Student: An arginine stands on a helix of this target, within a site that also takes in strands and loops. The target is a cytochrome c domain-containing protein from Campylobacterales, possibly just one domain, and the binder is a nanobody.

Target: MMRFLLTCNVFLFLSFTPLLSEDFISKMEYAKMLYSNPRGIGCNKCHGEKAEGAIISKYISRGKEVTLSAPAITSVSKERFSQALTSQHKVMPTYFLTWQEIDSLYYYVSSEVKK

Starting nanobody: QVQLQESGGGLVQPGGSLRLSCSASGSTSSIEIMGWYRQALGKQRELVANINDEGRTYYIDSVKGRFTISRDNAKNMVYLQMNSLKPEDTAVYFCNANVPVPDDPGLVDDYWGQGTQVTVSS

The two are predicted to dock like this:
Amino acid sequence: MMRFLLTCNVFLFLSFTPLLSEDFISKMEYAKMLYSNPRGIGCNKCHGEKAEGAIISKYISRGKEVTLSAPAITSVSKERFSQALTSQHKVMPTYFLTWQEIDSLYYYVSSEVKK
Amino acid sequence: QVQLQESGGGLVQPGGSLRLSCSASGSTSSIEIMGWYRQALGKQRELVANINDEGRTYYIDSVKGRFTISRDNAKNMVYLQMNSLKPEDTAVYFCNANVPVPDDPGLVDDYWGQGTQVTVSS
Repeated sequence: MMRFLLTCNVFLFLSFTPLLSEDFISKMEYAKMLYSNPRGIGCNKCHGEKAEGAIISKYISRGKEVTLSAPAITSVSKERFSQALTSQHKVMPTYFLTWQEIDSLYYYVSSEVKK
Repeated sequence: QVQLQESGGGLVQPGGSLRLSCSASGSTSSIEIMGWYRQALGKQRELVANINDEGRTYYIDSVKGRFTISRDNAKNMVYLQMNSLKPEDTAVYFCNANVPVPDDPGLVDDYWGQGTQVTVSS
């Protein structure tokens, strides 16, 4: 007489690895995404991917050629950075940004400054 | 209205040092930011370091800890001390100056020097 012992060892080894969530965005990655998409034309389109500045046009002043540029904004003070984002301009777009968003943008452009 | 002249380039061995200088003349009291860019053969010009009129600095990652930018506002000079030079640092180095446009705080007038060659080879 053989007794069949059905031992159902269902360890629910759901073969799922506990993923450390890759859904979080680092402070720098968030700042870079905001720099590229600040709910308007990306800052990178004019100031460059690394905030290095870019030429907009050239014109003549007092008989000499002058280059008009979107500046490199990597070493501007936070006060001047914030003023530029909250002031009216002829060329630079106006954005509706929170103070947290302005801080994030400043973090991105100044992240290479350790002083 | 701003003229820039670089000096101090040359040939050095890996691990060597160079100090670049840039003299600004003309309407120099209007200069907010001065800096150094470089262009290696076959590459686009890239920012290396800059410094504002209050001494706030920026460096790209590849030069941090090796390069130091400094500025003498009284003499209208900017300097780049380059230490621990690598073959990858070989490029023409350009001095740059930014003058704010009075009625458009998001814009500047850019001025460039003619460049000075830095070559790092054994």

How do they meet?

Tutor: Every structure and binding change here is a computational prediction, not an observation. Numbering is sequential along each chain, with no antibody scheme. That arginine, target R80, forms a salt bridge with E32 in the nanobody's CDR1. CDR2 lies against target T74 and S75, while CDR3 pairs backbone to backbone with the target strand at T67 and S69. Each mutant is compared with the parent, the best design so far.

Student: Is N50T/D104A predicted to enhance binding?

Tutor: No, it is predicted to reduce binding greatly. Binder N50, in CDR2, hydrogen-bonds to target T74 and S75, whereas D104, in CDR3, only grazes target H89, K90 and V91. Threonine may be too short to replace the amide, but the mutant has no reliable modelled pose, so its contacts are unknown.

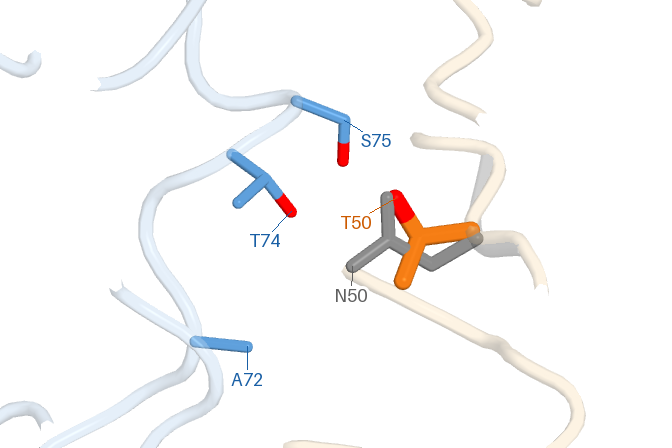
N50T laid onto the parent's pose near target A72, T74 and S75, with the old side chain gray, the new one orange and target residues blue. These views use one predicted model apiece and draw its polar contacts as dashes; the description keeps to bonds found in a majority of the models.

Student: Would one expect D53E/R56V/Y58R to bind less well than the parent?

Tutor: Yes, much weaker binding is predicted, with no dependable pose. In the binder's CDR2, D53 has no steady contact, R56 rests on target S75 and hydrogen-bonds to target Y106, and Y58 lies against target T74 and E112. Valine cannot make that hydrogen bond, and arginine lacks the flat ring, so either loss could matter.

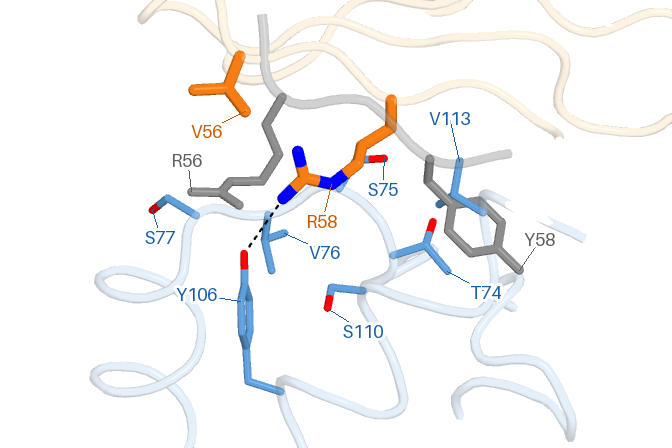
Y58R and R56V near target T74, S75 and Y106.

Student: Does R56H/Y58F/V108L still hold onto the target as well in the model?

Tutor: No, it is predicted to hold on less well, and its placement is uncertain. Phenylalanine keeps the ring, but histidine lacks the reach of binder R56. Binder V108, in CDR3, pairs with the backbone of target S69 and nestles against P71, where leucine might fit differently. I can't separate these effects.

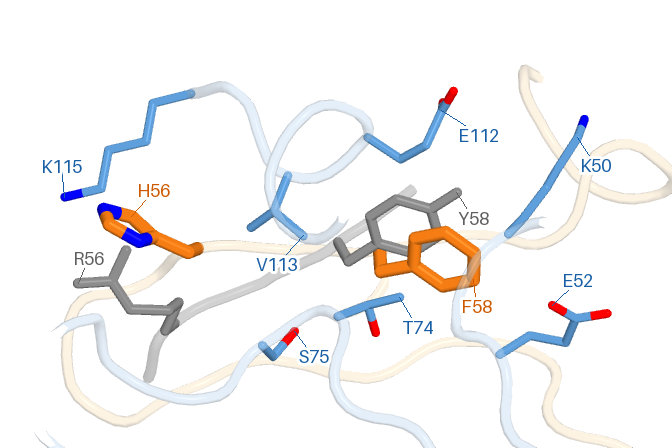
Y58F and R56H near target T74, S75 and E112.

Student: Does N50S/Y111W make this a better binder in the model?

Tutor: No, a far worse one by prediction, without a convincing pose. Serine may fall short of target T74 and S75, which the binder's asparagine reaches. Tryptophan also adds bulk where binder Y111, in CDR3, leans on target V66.

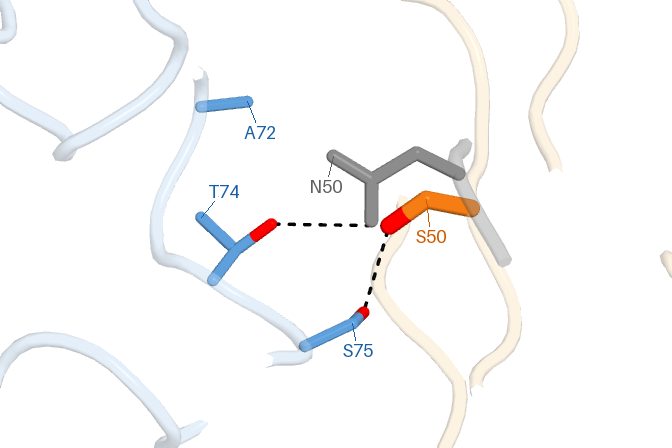
N50S near target A72, T74 and S75.

Student: Is binding expected to improve with T57E/N98M/D104W?

Tutor: No, it is expected to drop sharply, and no clear pose emerges. The original binder residues only brush the target: T57 in CDR2 at S75, N98 in CDR3 at P71 and A72, and D104 around K90. Such light contacts don't explain the loss, though larger replacements might crowd the interface.

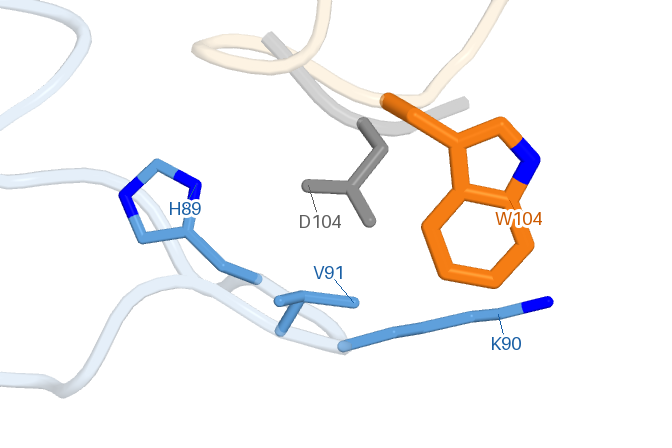
D104W laid onto the parent's pose near target H89, K90 and V91.

Student: Is weaker binding predicted for T57R/N98R?

Tutor: Yes, it is predicted to be much weaker. Both mutations put long, positive side chains where small, neutral binder residues skim target S75, P71 and A72. There may be too little room, or no partner for the charges, but without a trustworthy pose that is a guess.

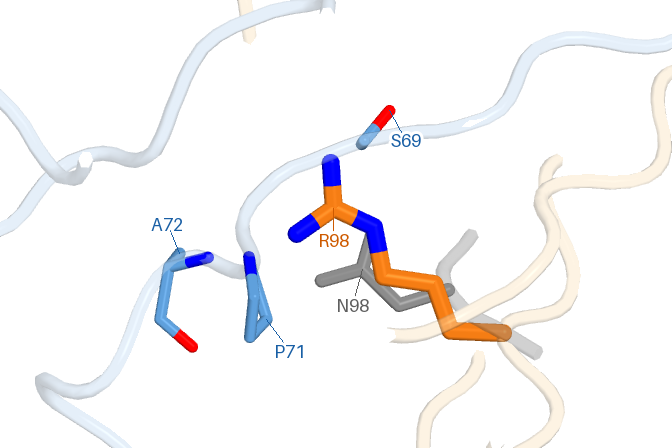
N98R near target S69, P71 and A72.

Student: Is R56Q/Y58P/G106P expected to keep the parent's hold?

Tutor: No, its predicted hold is far weaker and its pose unresolved. The binder gives up the arginine reaching target Y106 and the ring covering target T74. Binder G106, in CDR3, passes close to target P71, H89 and M92. Proline restricts the backbone and removes its hydrogen-bond donor, which could distort either loop.

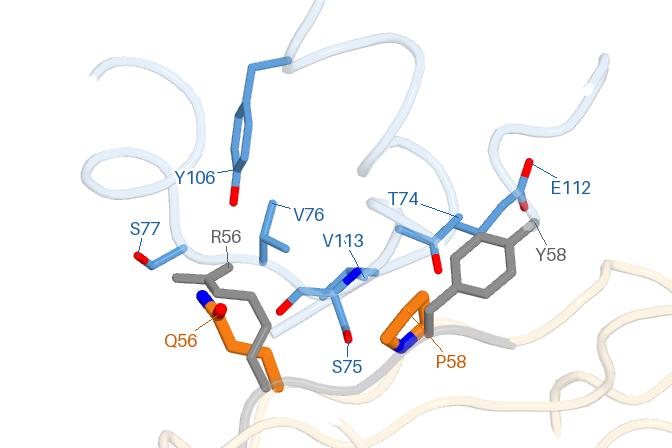
Y58P and R56Q laid onto the parent's pose near target T74, S75, Y106 and E112.

Student: Is P105G/G106R predicted to give a better binder?

Tutor: No, the model expects a worse one and cannot place it securely. Binder P105 sits against target H89, and glycine would lose that surface while loosening CDR3. Arginine next door demands space that binder G106 never needs.

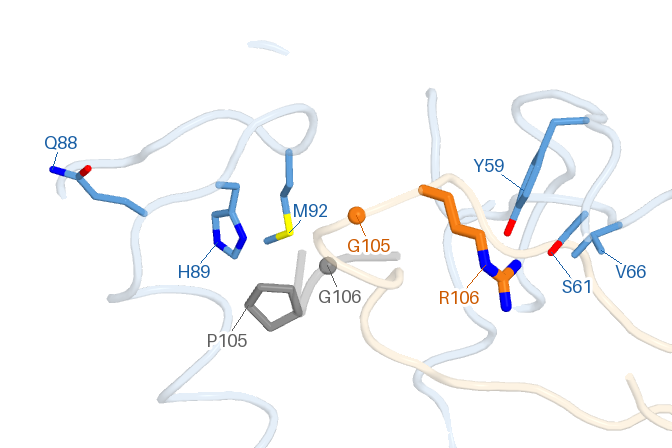
G106R and P105G laid onto the parent's pose near target H89 and M92.

Student: Does Y58N/G106D/Y111K enhance predicted binding?

Tutor: No, predicted binding falls, and there is no firm pose. The binder loses the rings lying on target T74 and V66, and gains a charge at the closely confined glycine. Lost packing or a poorly accommodated aspartate could be responsible.

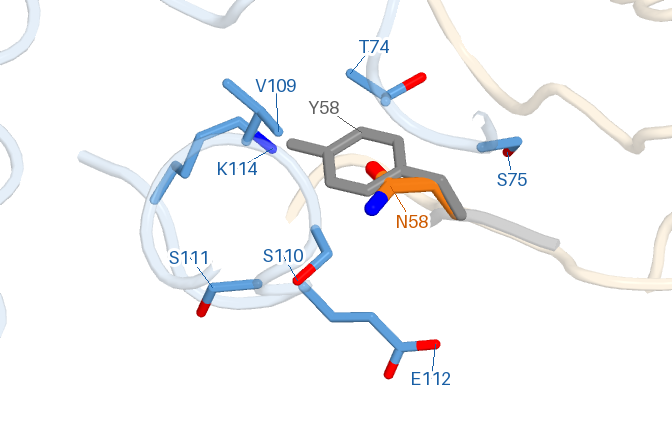
Y58N near target T74, S111 and E112.

Student: Should one expect N50L/R56S to bind less well?

Tutor: Yes, far weaker binding is expected, with the pose in doubt. Leucine cannot reproduce binder N50's hydrogen bonds to target T74 and S75, and serine probably cannot span the distance to target Y106. I infer that this polar patch needs partners of suitable length.

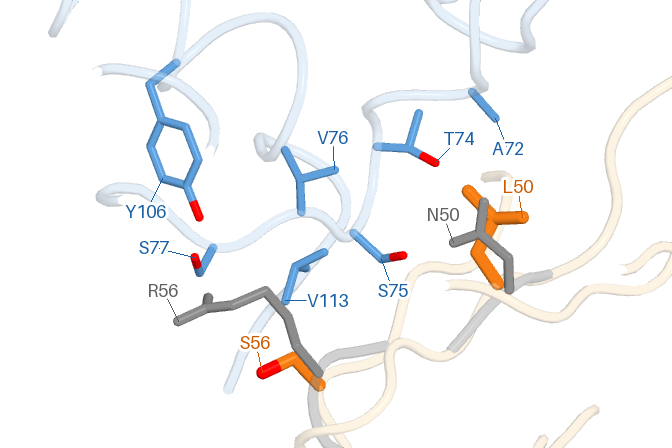
R56S and N50L laid onto the parent's pose near target T74, S75 and Y106.

Student: Does the modelled E32Q/D109M mutant hold on as well as the parent?

Tutor: No, less well in the prediction, and with no settled pose. Glutamine removes the charge behind binder E32's salt bridge to target R80. Binder D109, in CDR3, hydrogen-bonds to target Y59 and touches V66, and methionine gives up that polar link. Perhaps neither replacement offers enough in return.

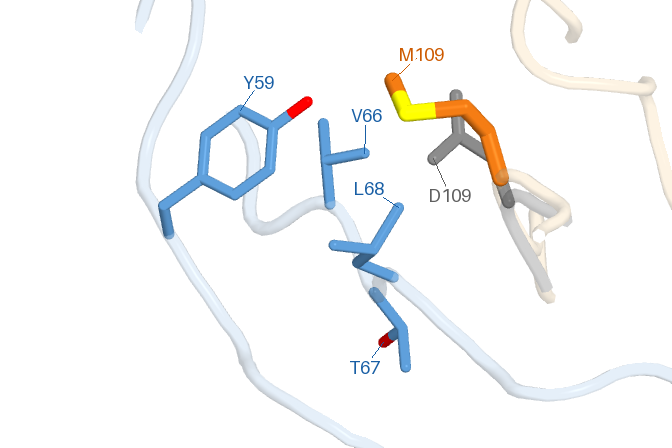
D109M near target Y59, V66 and T67.

Student: Is Y59S/G106P expected to make the nanobody a better binder?

Tutor: No, a much worse one is predicted, with no credible pose, so the starting design remains the parent. The binder's own Y59, in CDR2, hardly meets target E112, and that contact explains little. Proline at binder 106 may bend CDR3 unfavorably near target H89, though it isn't tested alone.

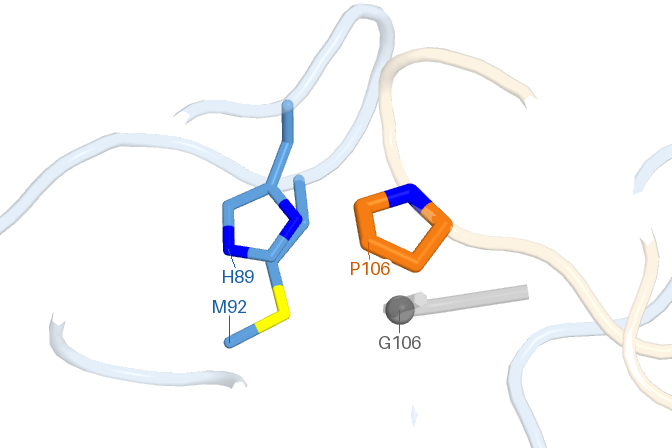
G106P laid onto the parent's pose near target H89 and M92.

Student: Is E32Y/Y59I/D109S computed to enhance binding?

Tutor: Yes, predicted binding is enhanced, and this becomes the parent. Binder Y32 gives up the salt bridge but lies against target V76 and R80 and hydrogen-bonds to the backbone of S77. A ring with a hydroxyl may serve this patch better than a charge. Binder I59 still only grazes target E112, and S109 loses the hydrogen bond to target Y59, while D104 now rests on target K90. Tyrosine is the likeliest contributor, but it isn't isolated.

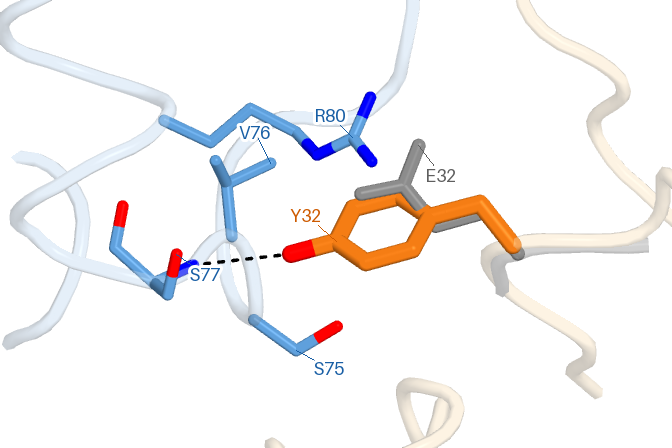
E32Y near target V76, S77 and R80.

Student: Would one expect Y32D/N98A to bind less well than this parent?

Tutor: Yes, much weaker binding is predicted, and the pose is unreliable. Aspartate restores a negative charge near target R80, but cannot cover V76 as the binder's tyrosine does. Alanine trims binder N98's already faint contact with target P71 and A72. Charge alone seems a poor substitute for the ring.

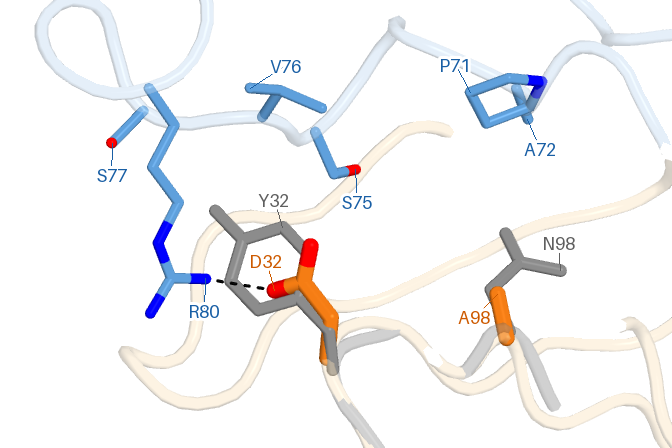
Y32D and N98A near target P71, A72, V76 and R80.

Student: Is Y58F/S109I still predicted to hold onto the target as well?

Tutor: Yes, and far better by prediction, so both mutations carry forward. Binder F58 loses the hydrogen bond that tyrosine makes to target K114 in the parent, but stays on T74, S111 and E112 and adds S110. Binder I109 settles against target V66, which serine only skims, a natural hydrophobic pairing. Binder G106 loses a backbone hydrogen bond to target H89. Better packing apparently outweighs those losses. Y58F also appears in the lower-ranked R56H/Y58F/V108L, so its companions or the parent seem to matter.

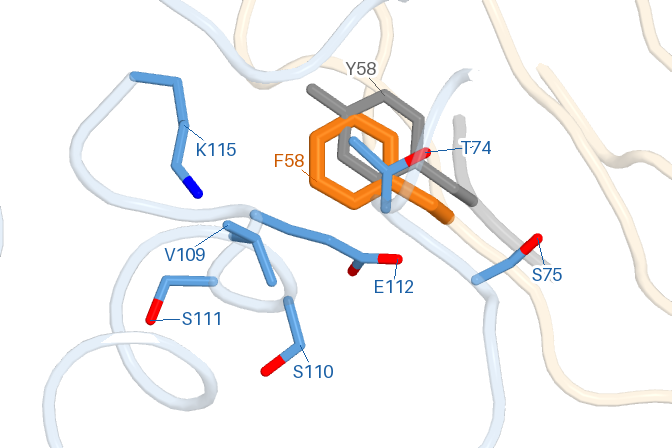
Y58F near target T74, S110, S111 and E112.

Student: Does F58E/D104E make it a better binder by prediction?

Tutor: No, a far worse one in the model, with no dependable pose. Glutamate replaces the binder's ring with a negative charge beside target E112, which could repel it. In this parent, binder D104 hydrogen-bonds to the backbone of target K90, and a longer side chain might upset that geometry.

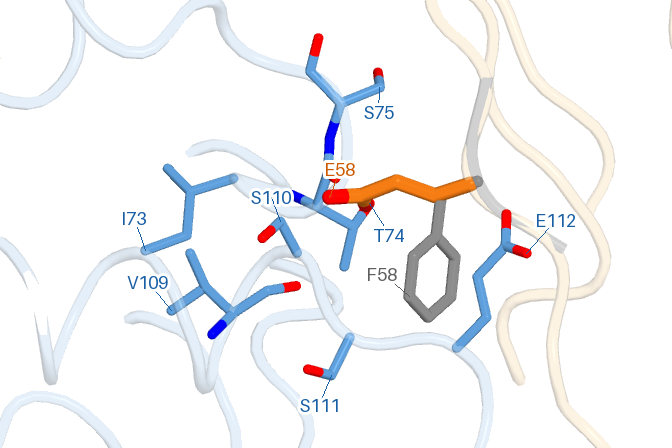
F58E laid onto the parent's pose near target T74, S110 and E112.

Student: Does I33Y/I109T/D110G enhance computed binding?

Tutor: No, predicted binding is essentially unaltered, and the parent stays. Binder Y33, in CDR1, turns a light touch into packing on target P71 and A72, with a hydrogen bond to A72's backbone. However, T109 only brushes target V66, and G110 keeps the backbone pairing with target T67 while losing aspartate's packing and its hydrogen bond to S69. Elsewhere, binder R45 and D53 gain salt bridges to target E65 and R80, while binder Y32 and Y37 lose hydrogen bonds. The gains and losses seem to cancel.

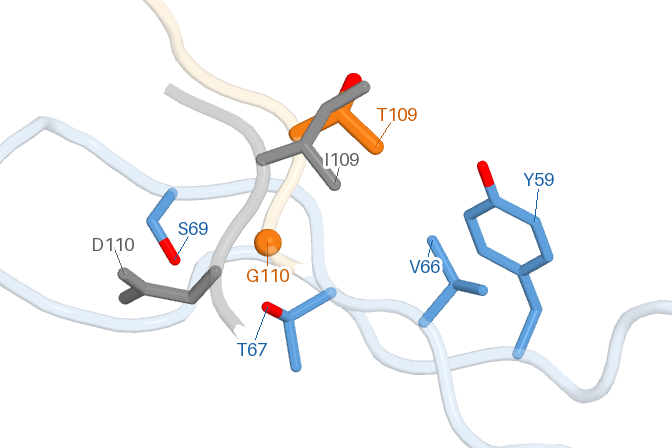
D110G and I109T near target V66, T67 and S69.

Student: Would one expect N98E/D110A to bind less well?

Tutor: No, better binding is predicted, and it becomes the parent. Binder N98 scarcely reaches target P71, whereas E98 lies against it and hydrogen-bonds to the backbone of A72. Methionine, arginine and alanine there all belong to mutants predicted to be weaker, so reach combined with the right polar tip may be what suits it. Binder A110 loses the contact with target S69 but keeps both backbone pairing and packing with T67. Neither mutation can take sole credit.

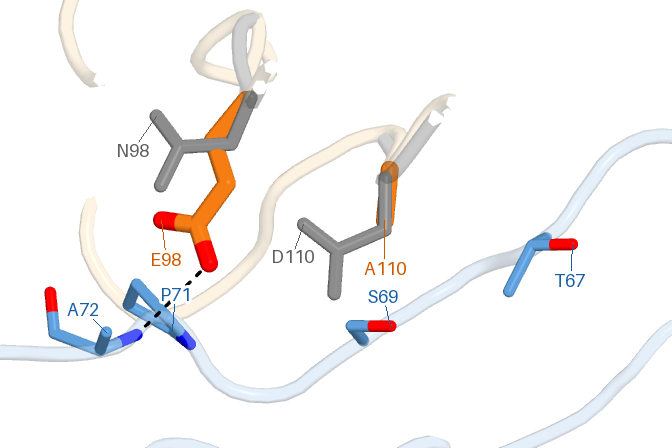
D110A and N98E near target T67, S69, P71 and A72.

Student: Is D104W/A110Y expected to hold on as well as this parent?

Tutor: No, it is predicted to hold on far less well, with no reliable pose. Tryptophan removes the carboxylate with which binder D104 now hydrogen-bonds to the backbone of target V91. Tyrosine may be too bulky where binder A110 pairs with target T67.

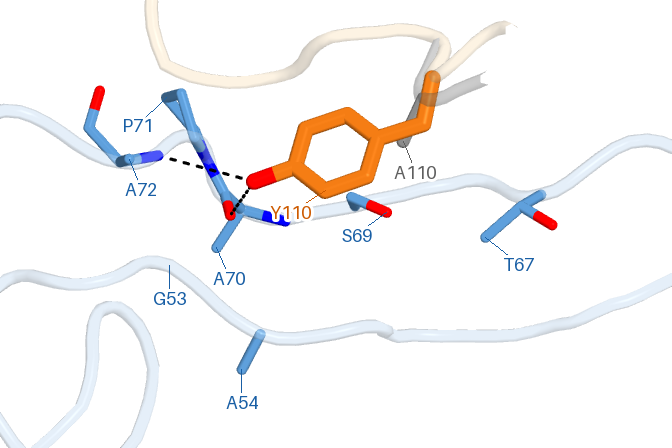
A110Y near target T67, S69 and P71.

Student: Which design comes out best overall?

Tutor: The one carrying E32Y/Y58F/Y59I/N98E/D109I/D110A. It is predicted to bind far better than the start, and its interface is modelled with confidence.

Final nanobody: QVQLQESGGGLVQPGGSLRLSCSASGSTSSIYIMGWYRQALGKQRELVANINDEGRTFIIDSVKGRFTISRDNAKNMVYLQMNSLKPEDTAVYFCNAEVPVPDDPGLVIAYWGQGTQVTVSS

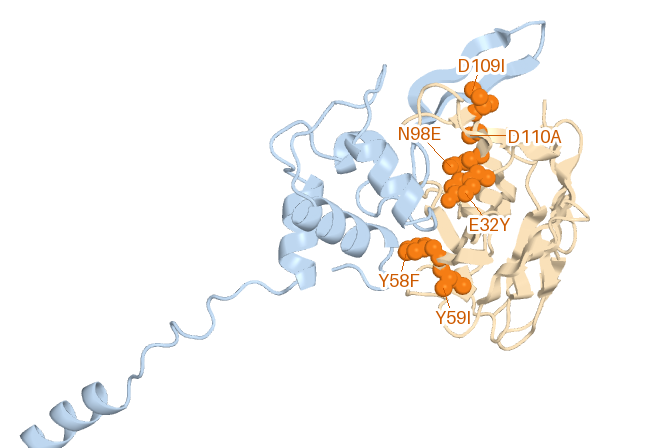
The final complex, with the target pale blue, the binder pale orange and side chains that differ from the start as orange spheres.

Student: So what does this target want from a binder?

Tutor: The predictions favor close packing around a preserved set of hydrogen bonds. On the binder, that means tyrosine at 32 against target V76 and R80, phenylalanine at 58 between target T74 and E112, and isoleucine at 109 on target V66. They favor keeping binder N50 and R56 for target T74, S75 and Y106, with E98 and D104 reaching the target backbone at A72 and V91. CDR3 should retain P105 against target H89, glycine at 106, and its pairing with the target strand through V108 and a small residue at 110.

The predictions argue against shortening binder 50 or 56, losing the ring at 58, putting aspartate at 32, or adding bulk at 104, 106 or 110. Because the mutations always come in combinations, each of these single-position preferences remains an inference.